# An antibody Fv against a CARD domain

The target is a CARD domain-containing protein from Euacanthomorphacea, a group of fishes; the sequence may represent just one domain of it.

Target sequence: LSCSPGTLNKHFVDKHRTALIQRVSTVPSLLDELLVRGVIKQEGYNTVMAQATSQAMMRELYKGPLNACGSSGKDIFYEILEELEPFLISDLKKL

The site is helical. It includes the target's Phe12 and Arg37, an acidic stretch (Asp75, Glu79, Glu82, Glu83), nonpolar and aromatic residues (Ile76, Tyr78, Pro86, Phe87), and Ser90, Lys93 and Lys94.

Starting Fv: VH: EVQLVESGGGLIQPGGSLRLSCVVSGFRFSLKNLSWIRQAPGKGLEWVSVIYANKQIQYADSVKGRFTISRDSSQNTLYLQMNSLRAEDTAVYYCARFAYLGEAWGQGTLVTVSS VL: DIQMTQSPSPLSASVGDRVTITCQASQDIFEFLNWYQQKPGKAPKLLIHDGYFQAAGVPSRFSGSGSGTDFTFTISSLQPEDIATYYCQQKYLKIMTFGGGTKVEIK

Here is the predicted structure of the unmutated complex.
């Protein structure tokens, strides 16, 4: 998915990585959906769930499972975020 | 297969009330954003309301204060309670699931507001 | 609210013609725009999402382009089954809005 016109674009979830790490609060629900949708495997789920804070979970999610998934996995991640954090996503679209 | 089936439409007098239902199957109901969209006869599509997976709600200005969206997860059903109906509310009402990677629509249910 | 202005409406064309429909947003919506097809008596069907991307199962003759405020939907070679009304819809803001629609007819 291209997020803007032009030749070089990051995926929306990569462009907004810092904000998503800081502001996503529904991380367990997000991980459940990522597992069900096959974006992450059980080992990645367990590693992320073991982190002590939402911010640490999100950093671990980006560092491991999301770094390993392709564009289609990030599309699914965006879809889940839009469903679970619609006002956060709306705010980020404005940037 | 995702299915959305609306019901509850009919003929109603101006000022009356009607409740629409949308029974949903084929996906996890509680984790989806669900919307009502309407289309007046011979006219275009108009968004009416959305209820998000996190239970936040938005309404079009034209229906605020008169319509109430709600969901019952135990019955996989989305509702639209329509009060103080007006002639301009006459439309086919669709329930729909809008997601980044796809969408699903019901078949629509006709609401006619006429004396 | 973001106003979506669609043109032309209506549109008559022959089988095999290249058909172009435009949609203009009242403010920058980046690429957050969808295109829908609606046949009489049926619910709308998503064809193009986020300006450019074909939805699953959509024939290659349907395409979208543009960003910002000006968007274009193209049918490269009109087929008889493409008789329908086409709508653009912005998804940039939480409150969605649709264009007025373009009815495509065979002349």

Numbering runs sequentially along each chain. Binder residues are labelled heavy or light, and all others belong to the target. Every structure and binding effect here is computed, not measured.

## CDR-H1 and the light-chain loops

How does heavy R28T + light F32W + light K94L compare with the start? It ranks better and becomes the running best. In CDR-L1, light Phe32 meets only Lys93, whereas the larger Trp also reaches Phe12 and Tyr78. In CDR-L3, light Leu94 keeps the lysine's contacts with Phe87 and Ser90 and adds Pro86. In CDR-H1, heavy Thr28 gives up a salt bridge to Glu33. Broader nonpolar contact may outweigh that loss, though no single edit can take the credit.

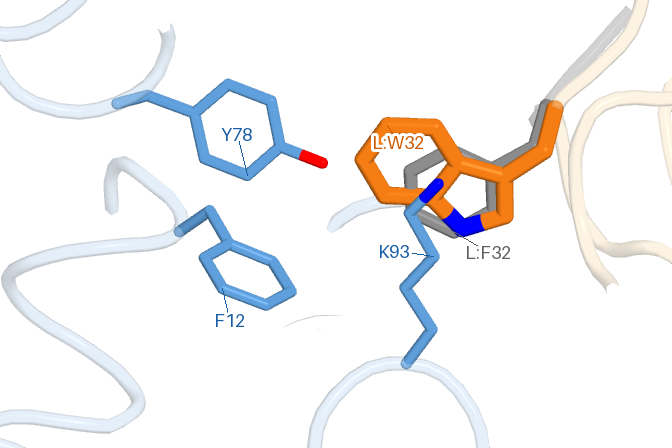
Light F32W is shown with target Phe12, Tyr78 and Lys93, with the old side chain gray, the new one orange and target residues blue. Here and below, any dashes link polar atoms that lie close in one sampled model; only those that persist from model to model count as bonds in the text.

What follows from heavy R97N + light Y52L + light K91E? This mutant ranks far worse, and the model cannot place it reliably. Beforehand, heavy Arg97 in CDR-H3 grazes Glu83, light Tyr52 in CDR-L2 grazes Cys3, and light Lys91 in CDR-L3 makes a backbone hydrogen bond to Lys93. Removing two positive charges and adding a negative one probably suits this acidic surface poorly.

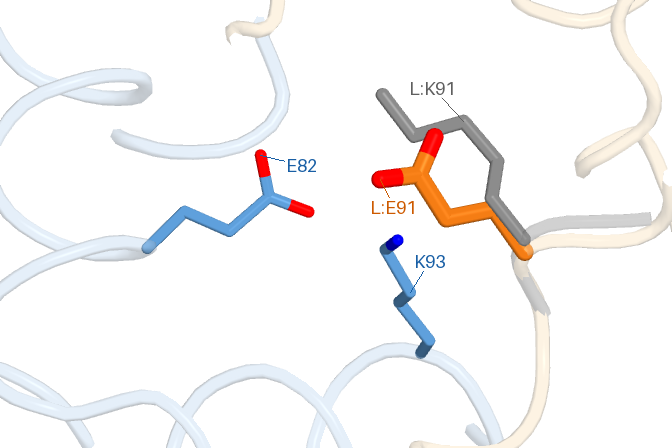
Light K91E is shown with target Glu82 and Lys93.

## CDR-H3 and its light-chain neighbours

Where does heavy L101Y + light Y52S land? It scores far below the running best, with no dependable binding geometry. Heavy Leu101, in CDR-H3, normally rests against Asp75, Ile76 and Glu79 and makes a backbone hydrogen bond to Glu79. A tyrosine may be too bulky for that spot. Light Tyr52 has only its faint contact with Cys3 to lose, making it the less likely cause.

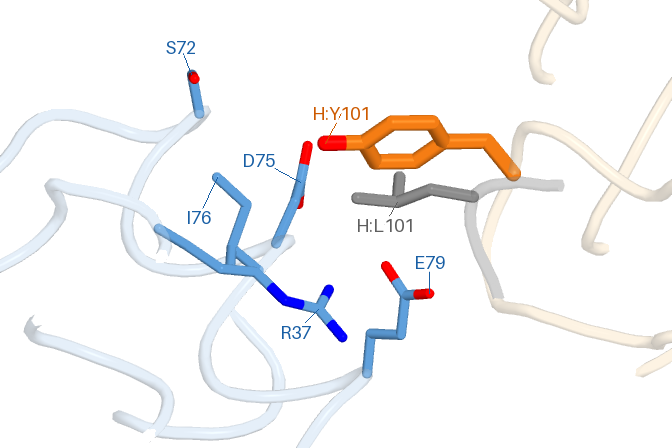
Heavy L101Y is shown with target Arg37, Ser72, Asp75, Ile76 and Glu79.

What about the aromatic swaps light F30W + light Y52F? Predicted affinity is about unchanged, and the running best stays. Light Trp30 in CDR-L1 only brushes Lys93, as the Phe did, and light Phe52 drops the marginal contact with Cys3. Both positions appear to lie at the rim, where these changes matter little.

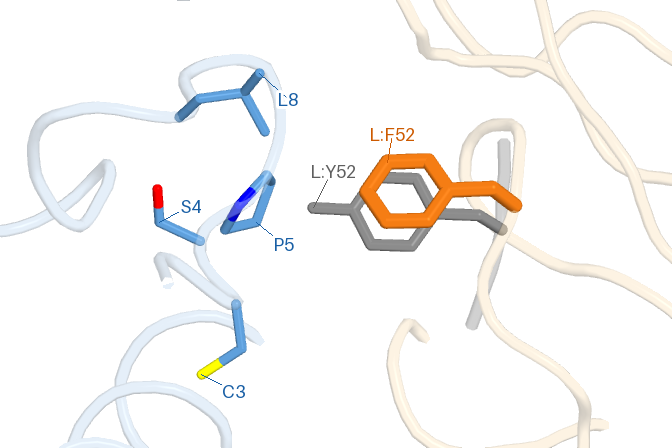
Light Y52F is shown with target Cys3, Ser4, Pro5 and Leu8.

How does heavy L101A + light E31T fare? It ranks worse. Heavy Ala101 only skims Asp75 and Glu79, losing the leucine's contact with Ile76 and its backbone hydrogen bond. The Fv shifts, and heavy Tyr52 in CDR-H2 leaves Phe87. Light position 31 has no lasting contact either way, so the likelier explanation is that alanine is too small to fill the leucine's place.

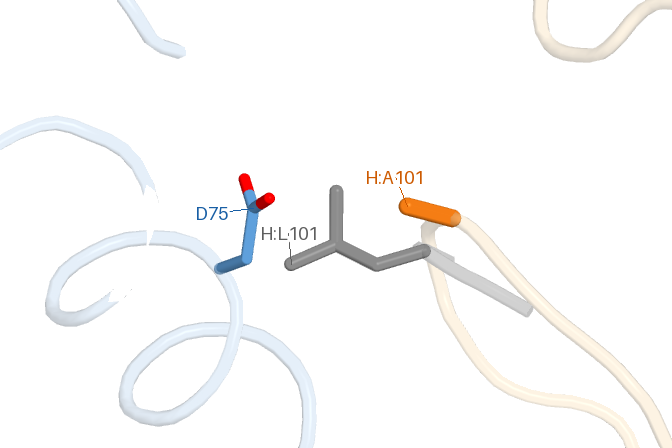
Heavy L101A is shown with target Asp75, with the old binder laid onto the new pose.

What comes of two charge-preserving edits, heavy E103D + light K91R? The result is a predicted gain, and both are carried forward. Light Arg91 keeps the backbone hydrogen bond to Lys93 and adds a salt bridge to Glu82, plausibly because its broad guanidinium group reaches the carboxylate more readily than lysine does. Heavy Lys32 also gains a salt bridge to Glu83. Heavy position 103, in CDR-H3, stays clear of the target, so any contribution from it is probably indirect.

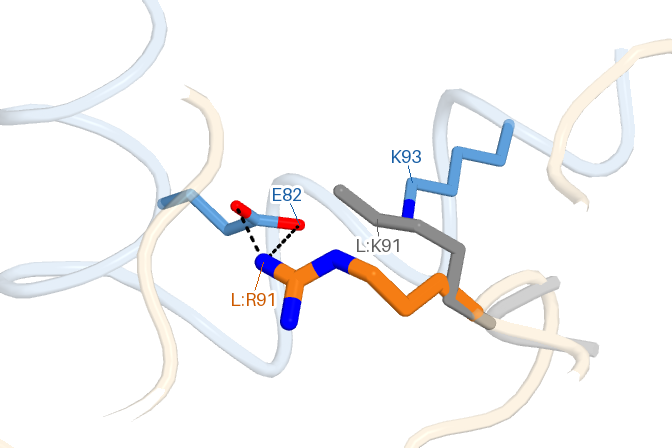
Light K91R is shown with target Glu82 and Lys93.

What happens with heavy Y52I + heavy L101D? Predicted affinity falls sharply, and no trustworthy pose emerges. Heavy Tyr52 had laid its ring against Pro86 and Phe87, a surface that isoleucine may cover less well. Heavy Asp101 would put a negative charge beside Asp75 and Glu79, where repulsion is expected. Either edit could be responsible.

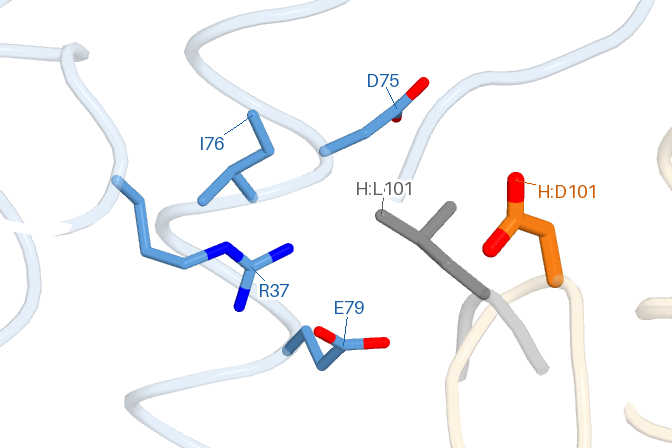
Heavy L101D is shown with target Arg37, Asp75, Ile76 and Glu79, with the mutant laid onto the earlier design's pose.

## CDR-L3 and the acidic stretch

How does heavy R97F + light D50N + light Y92E rank? It comes out far worse. In the running best, heavy Arg97 forms a salt bridge with Glu83, which Phe cannot replace. Light Tyr92 in CDR-L3 lies along Lys93 and Lys94, while Glu keeps only Lys94. An opposite charge seems no substitute for a ring against the lysines' long carbon chains, although the lost salt bridge clouds that reading. Light position 50 makes no stable contact before or after.

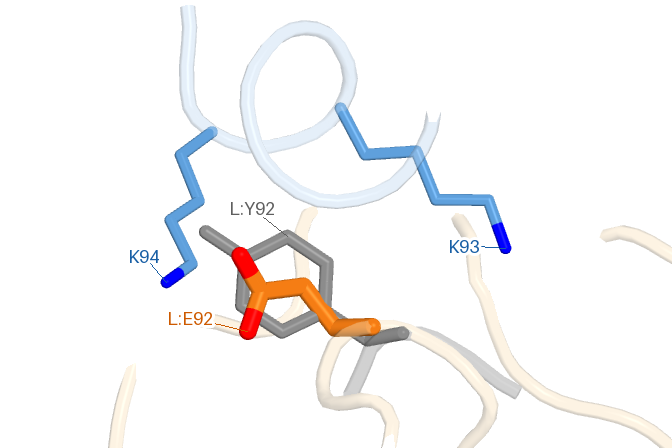
Light Y92E is shown with target Lys93 and Lys94.

And heavy L31N + light Y52N + light Y92R? This mutant scores below the running best. Heavy Asn31 in CDR-H1 gains a hydrogen bond to Glu33, and light Asn52 gives up a fleeting contact with Ser4. Light Arg92, like Glu before it, retains Lys94 but loses Lys93, and neighbouring light Arg91 loses its salt bridge to Glu82. With either charge at light 92 the same contact disappears, suggesting that the ring's shape matters.

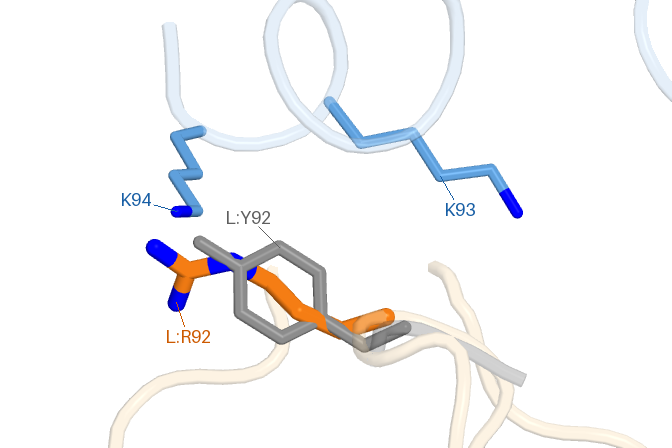
Light Y92R is shown with target Lys93 and Lys94.

What is the effect of heavy G102F + light Y52S + light R91D? It is a large predicted loss, leaving the pose uncertain. Light Asp91 would set an acid near Glu82, the arginine's former partner, echoing the earlier Glu at this position. Heavy Gly102 in CDR-H3 sits just within reach of Glu79, so Phe could also crowd the loop. Light Tyr52 again has little contact to lose.

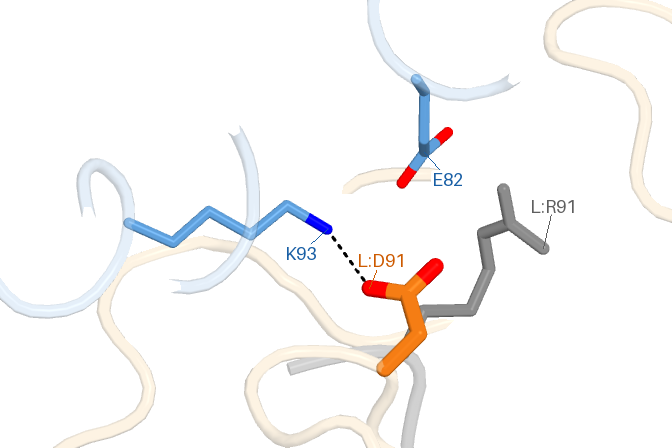
Light R91D is shown with target Glu82 and Lys93.

## CDR-H3 and CDR-L2

Where does heavy L101N + light E31D + light D50E rank? It falls far below the running best. Heavy Asn101 holds none of the leucine's contacts with Asp75, Ile76 and Glu79; the Fv shifts, and heavy Tyr52 loses Phe87. The two light positions stay off the target. Asn is close to Leu in size, so taken with Tyr, Ala and Asp, this suggests that heavy 101 needs both the right bulk and a nonpolar side chain.

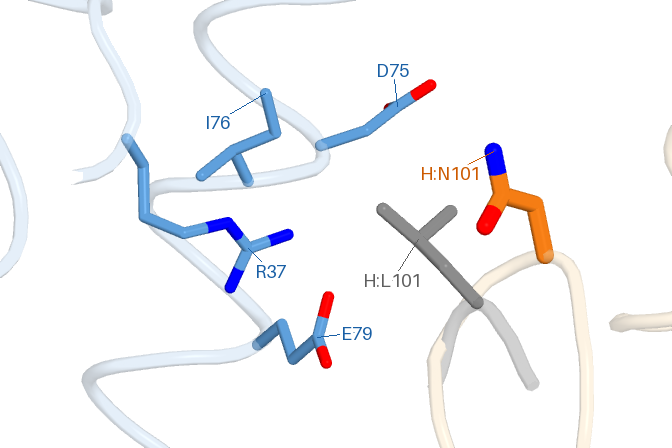
Heavy L101N is shown with target Arg37, Asp75, Ile76 and Glu79.

What does light Y52S + light F53K do? Predicted affinity rises, and this becomes the running best. The contacts do not explain why: light Ser52 loses a slight touch on Ser4, and neither Phe nor Lys at light 53 engages the target consistently. Added positive charge near an acidic surface may help. The result also suggests that light Y52S was not the main problem in the earlier mutants carrying it.

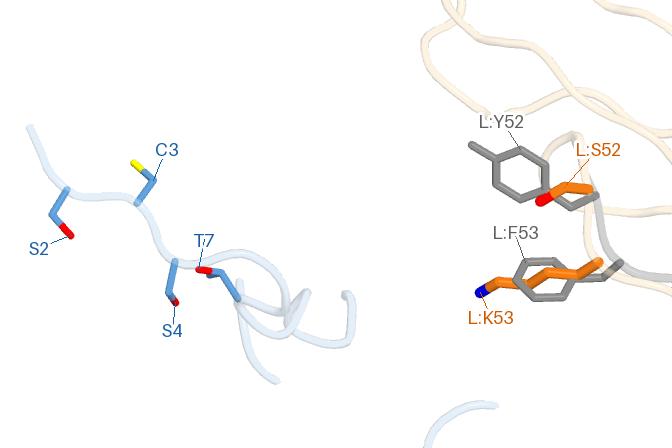
Light F53K and light Y52S are shown with target Ser2, Cys3, Ser4 and Thr7.

How does heavy Y100L + light Y92T compare? It ranks far worse. Heavy Tyr100 in CDR-H3 spans Asp75, Tyr78 and Glu79; Leu keeps Asp75 and makes a backbone hydrogen bond to Glu79 but loses Tyr78. Light Thr92 merely brushes Ser90 and Lys93, where the tyrosine covered both Lys93 and Lys94. Heavy Ala99 and heavy Tyr52 lose contacts too. Smaller side chains apparently cannot cover the same surface, though the two edits' shares are unknown.

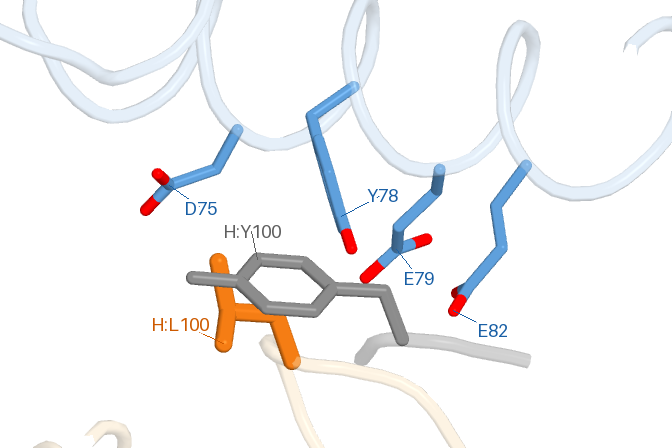
Heavy Y100L is shown with target Asp75, Tyr78, Glu79 and Glu82.

What results from heavy R97T + heavy A99T + heavy G102Y, all in CDR-H3? The mutant scores far below the running best. Heavy Thr99 keeps the alanine's contact with Glu79 and adds a hydrogen bond, while heavy Tyr102, like the glycine, hardly meets Glu79. Heavy Thr97, however, loses the salt bridge to Glu83. Every mutant replacing this arginine has suffered a large predicted loss, which points to its charge, although other edits were always present.

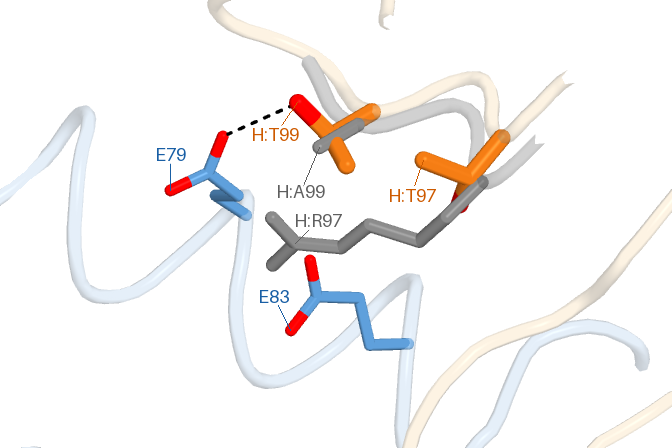
Heavy A99T and heavy R97T are shown with target Glu79 and Glu83.

## CDR-H2 and the light-chain loops

What about heavy L31H + heavy Q56R + light S52Y? It ranks better, and all three edits are kept. The edited positions show little change: heavy His31 grazes Glu83 as Leu did, heavy Arg56 in CDR-H2 leans on Phe87 as Gln did, and the restored light Tyr52 has no persistent contact. Next door, though, light Lys53 now forms a salt bridge with Asp75. That bridge and the extra positive charge may account for the predicted gain.

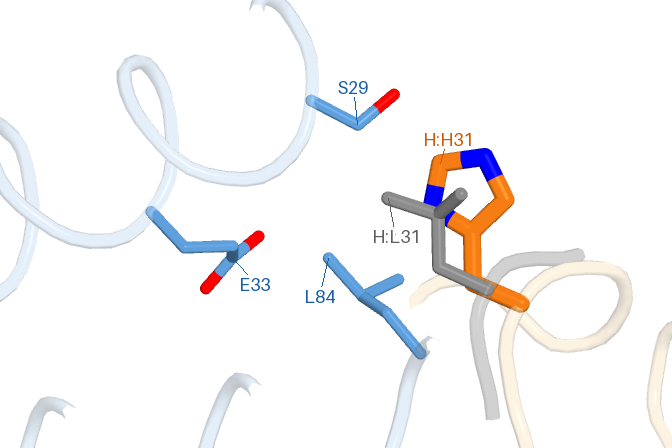
Heavy L31H is shown with target Ser29, Glu33 and Leu84.

How does heavy R56M + light R91F fare? Predicted affinity falls steeply. Heavy Met56 still contacts Phe87, and light Phe91 retains the backbone hydrogen bond to Lys93, which needs no particular side chain. The salt bridge to Glu82 is gone, however, along with two positive charges. This fits a preference for a basic residue at light 91, though the edit is not isolated.

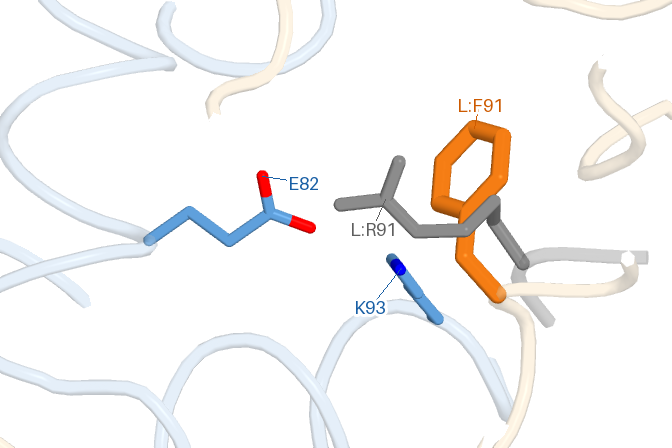
Light R91F is shown with target Glu82 and Lys93.

## The whole interface

The overall best is the mutant produced by heavy L31H + heavy Q56R + light S52Y. It ranks far better than the start and has a confidently predicted interface. Relative to the start, it carries heavy R28T + L31H + Q56R + E103D and light F32W + F53K + K91R + K94L.

Final Fv: VH: EVQLVESGGGLIQPGGSLRLSCVVSGFTFSHKNLSWIRQAPGKGLEWVSVIYANKRIQYADSVKGRFTISRDSSQNTLYLQMNSLRAEDTAVYYCARFAYLGDAWGQGTLVTVSS VL: DIQMTQSPSPLSASVGDRVTITCQASQDIFEWLNWYQQKPGKAPKLLIHDGYKQAAGVPSRFSGSGSGTDFTFTISSLQPEDIATYYCQQRYLLIMTFGGGTKVEIK

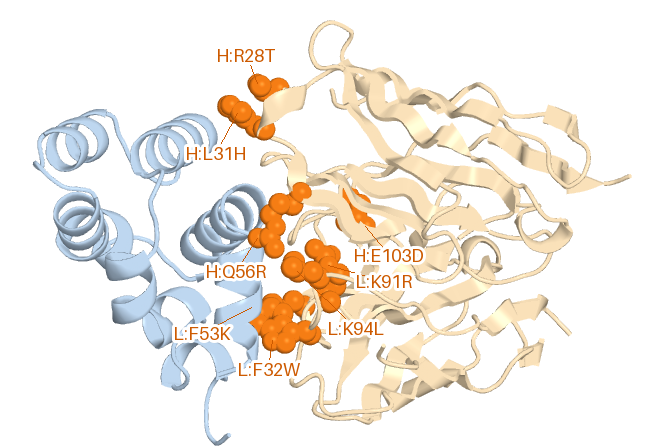
The whole final complex is shown with the target pale blue, the binder pale orange and side chains that differ from the start as orange spheres.

The predictions favor positive side chains facing the target's acids: heavy Arg97 at Glu83, light Arg91 at Glu82 and light Lys53 at Asp75. Heavy Lys32 and heavy Asn33 also engage Glu83.

Around these charges, they favor well-fitted nonpolar and aromatic groups. Heavy Leu101 sits against Asp75, Ile76 and Glu79, with heavy Tyr100 reaching Tyr78. Light Trp32 spans Phe12, Tyr78 and Lys93, and light Tyr92 covers Lys93 and Lys94. Heavy Tyr52 and light Leu94 cover Pro86 and Phe87. Rim positions such as light 30 and light 52 appear more tolerant.

Because the edits came in groups, these preferences are inferences. The predictions argue against acids near the acidic stretch, removing the positive charge at heavy 97 or light 91, making heavy 101 smaller, bulkier or polar, and trading the contacting tyrosines for non-aromatic side chains.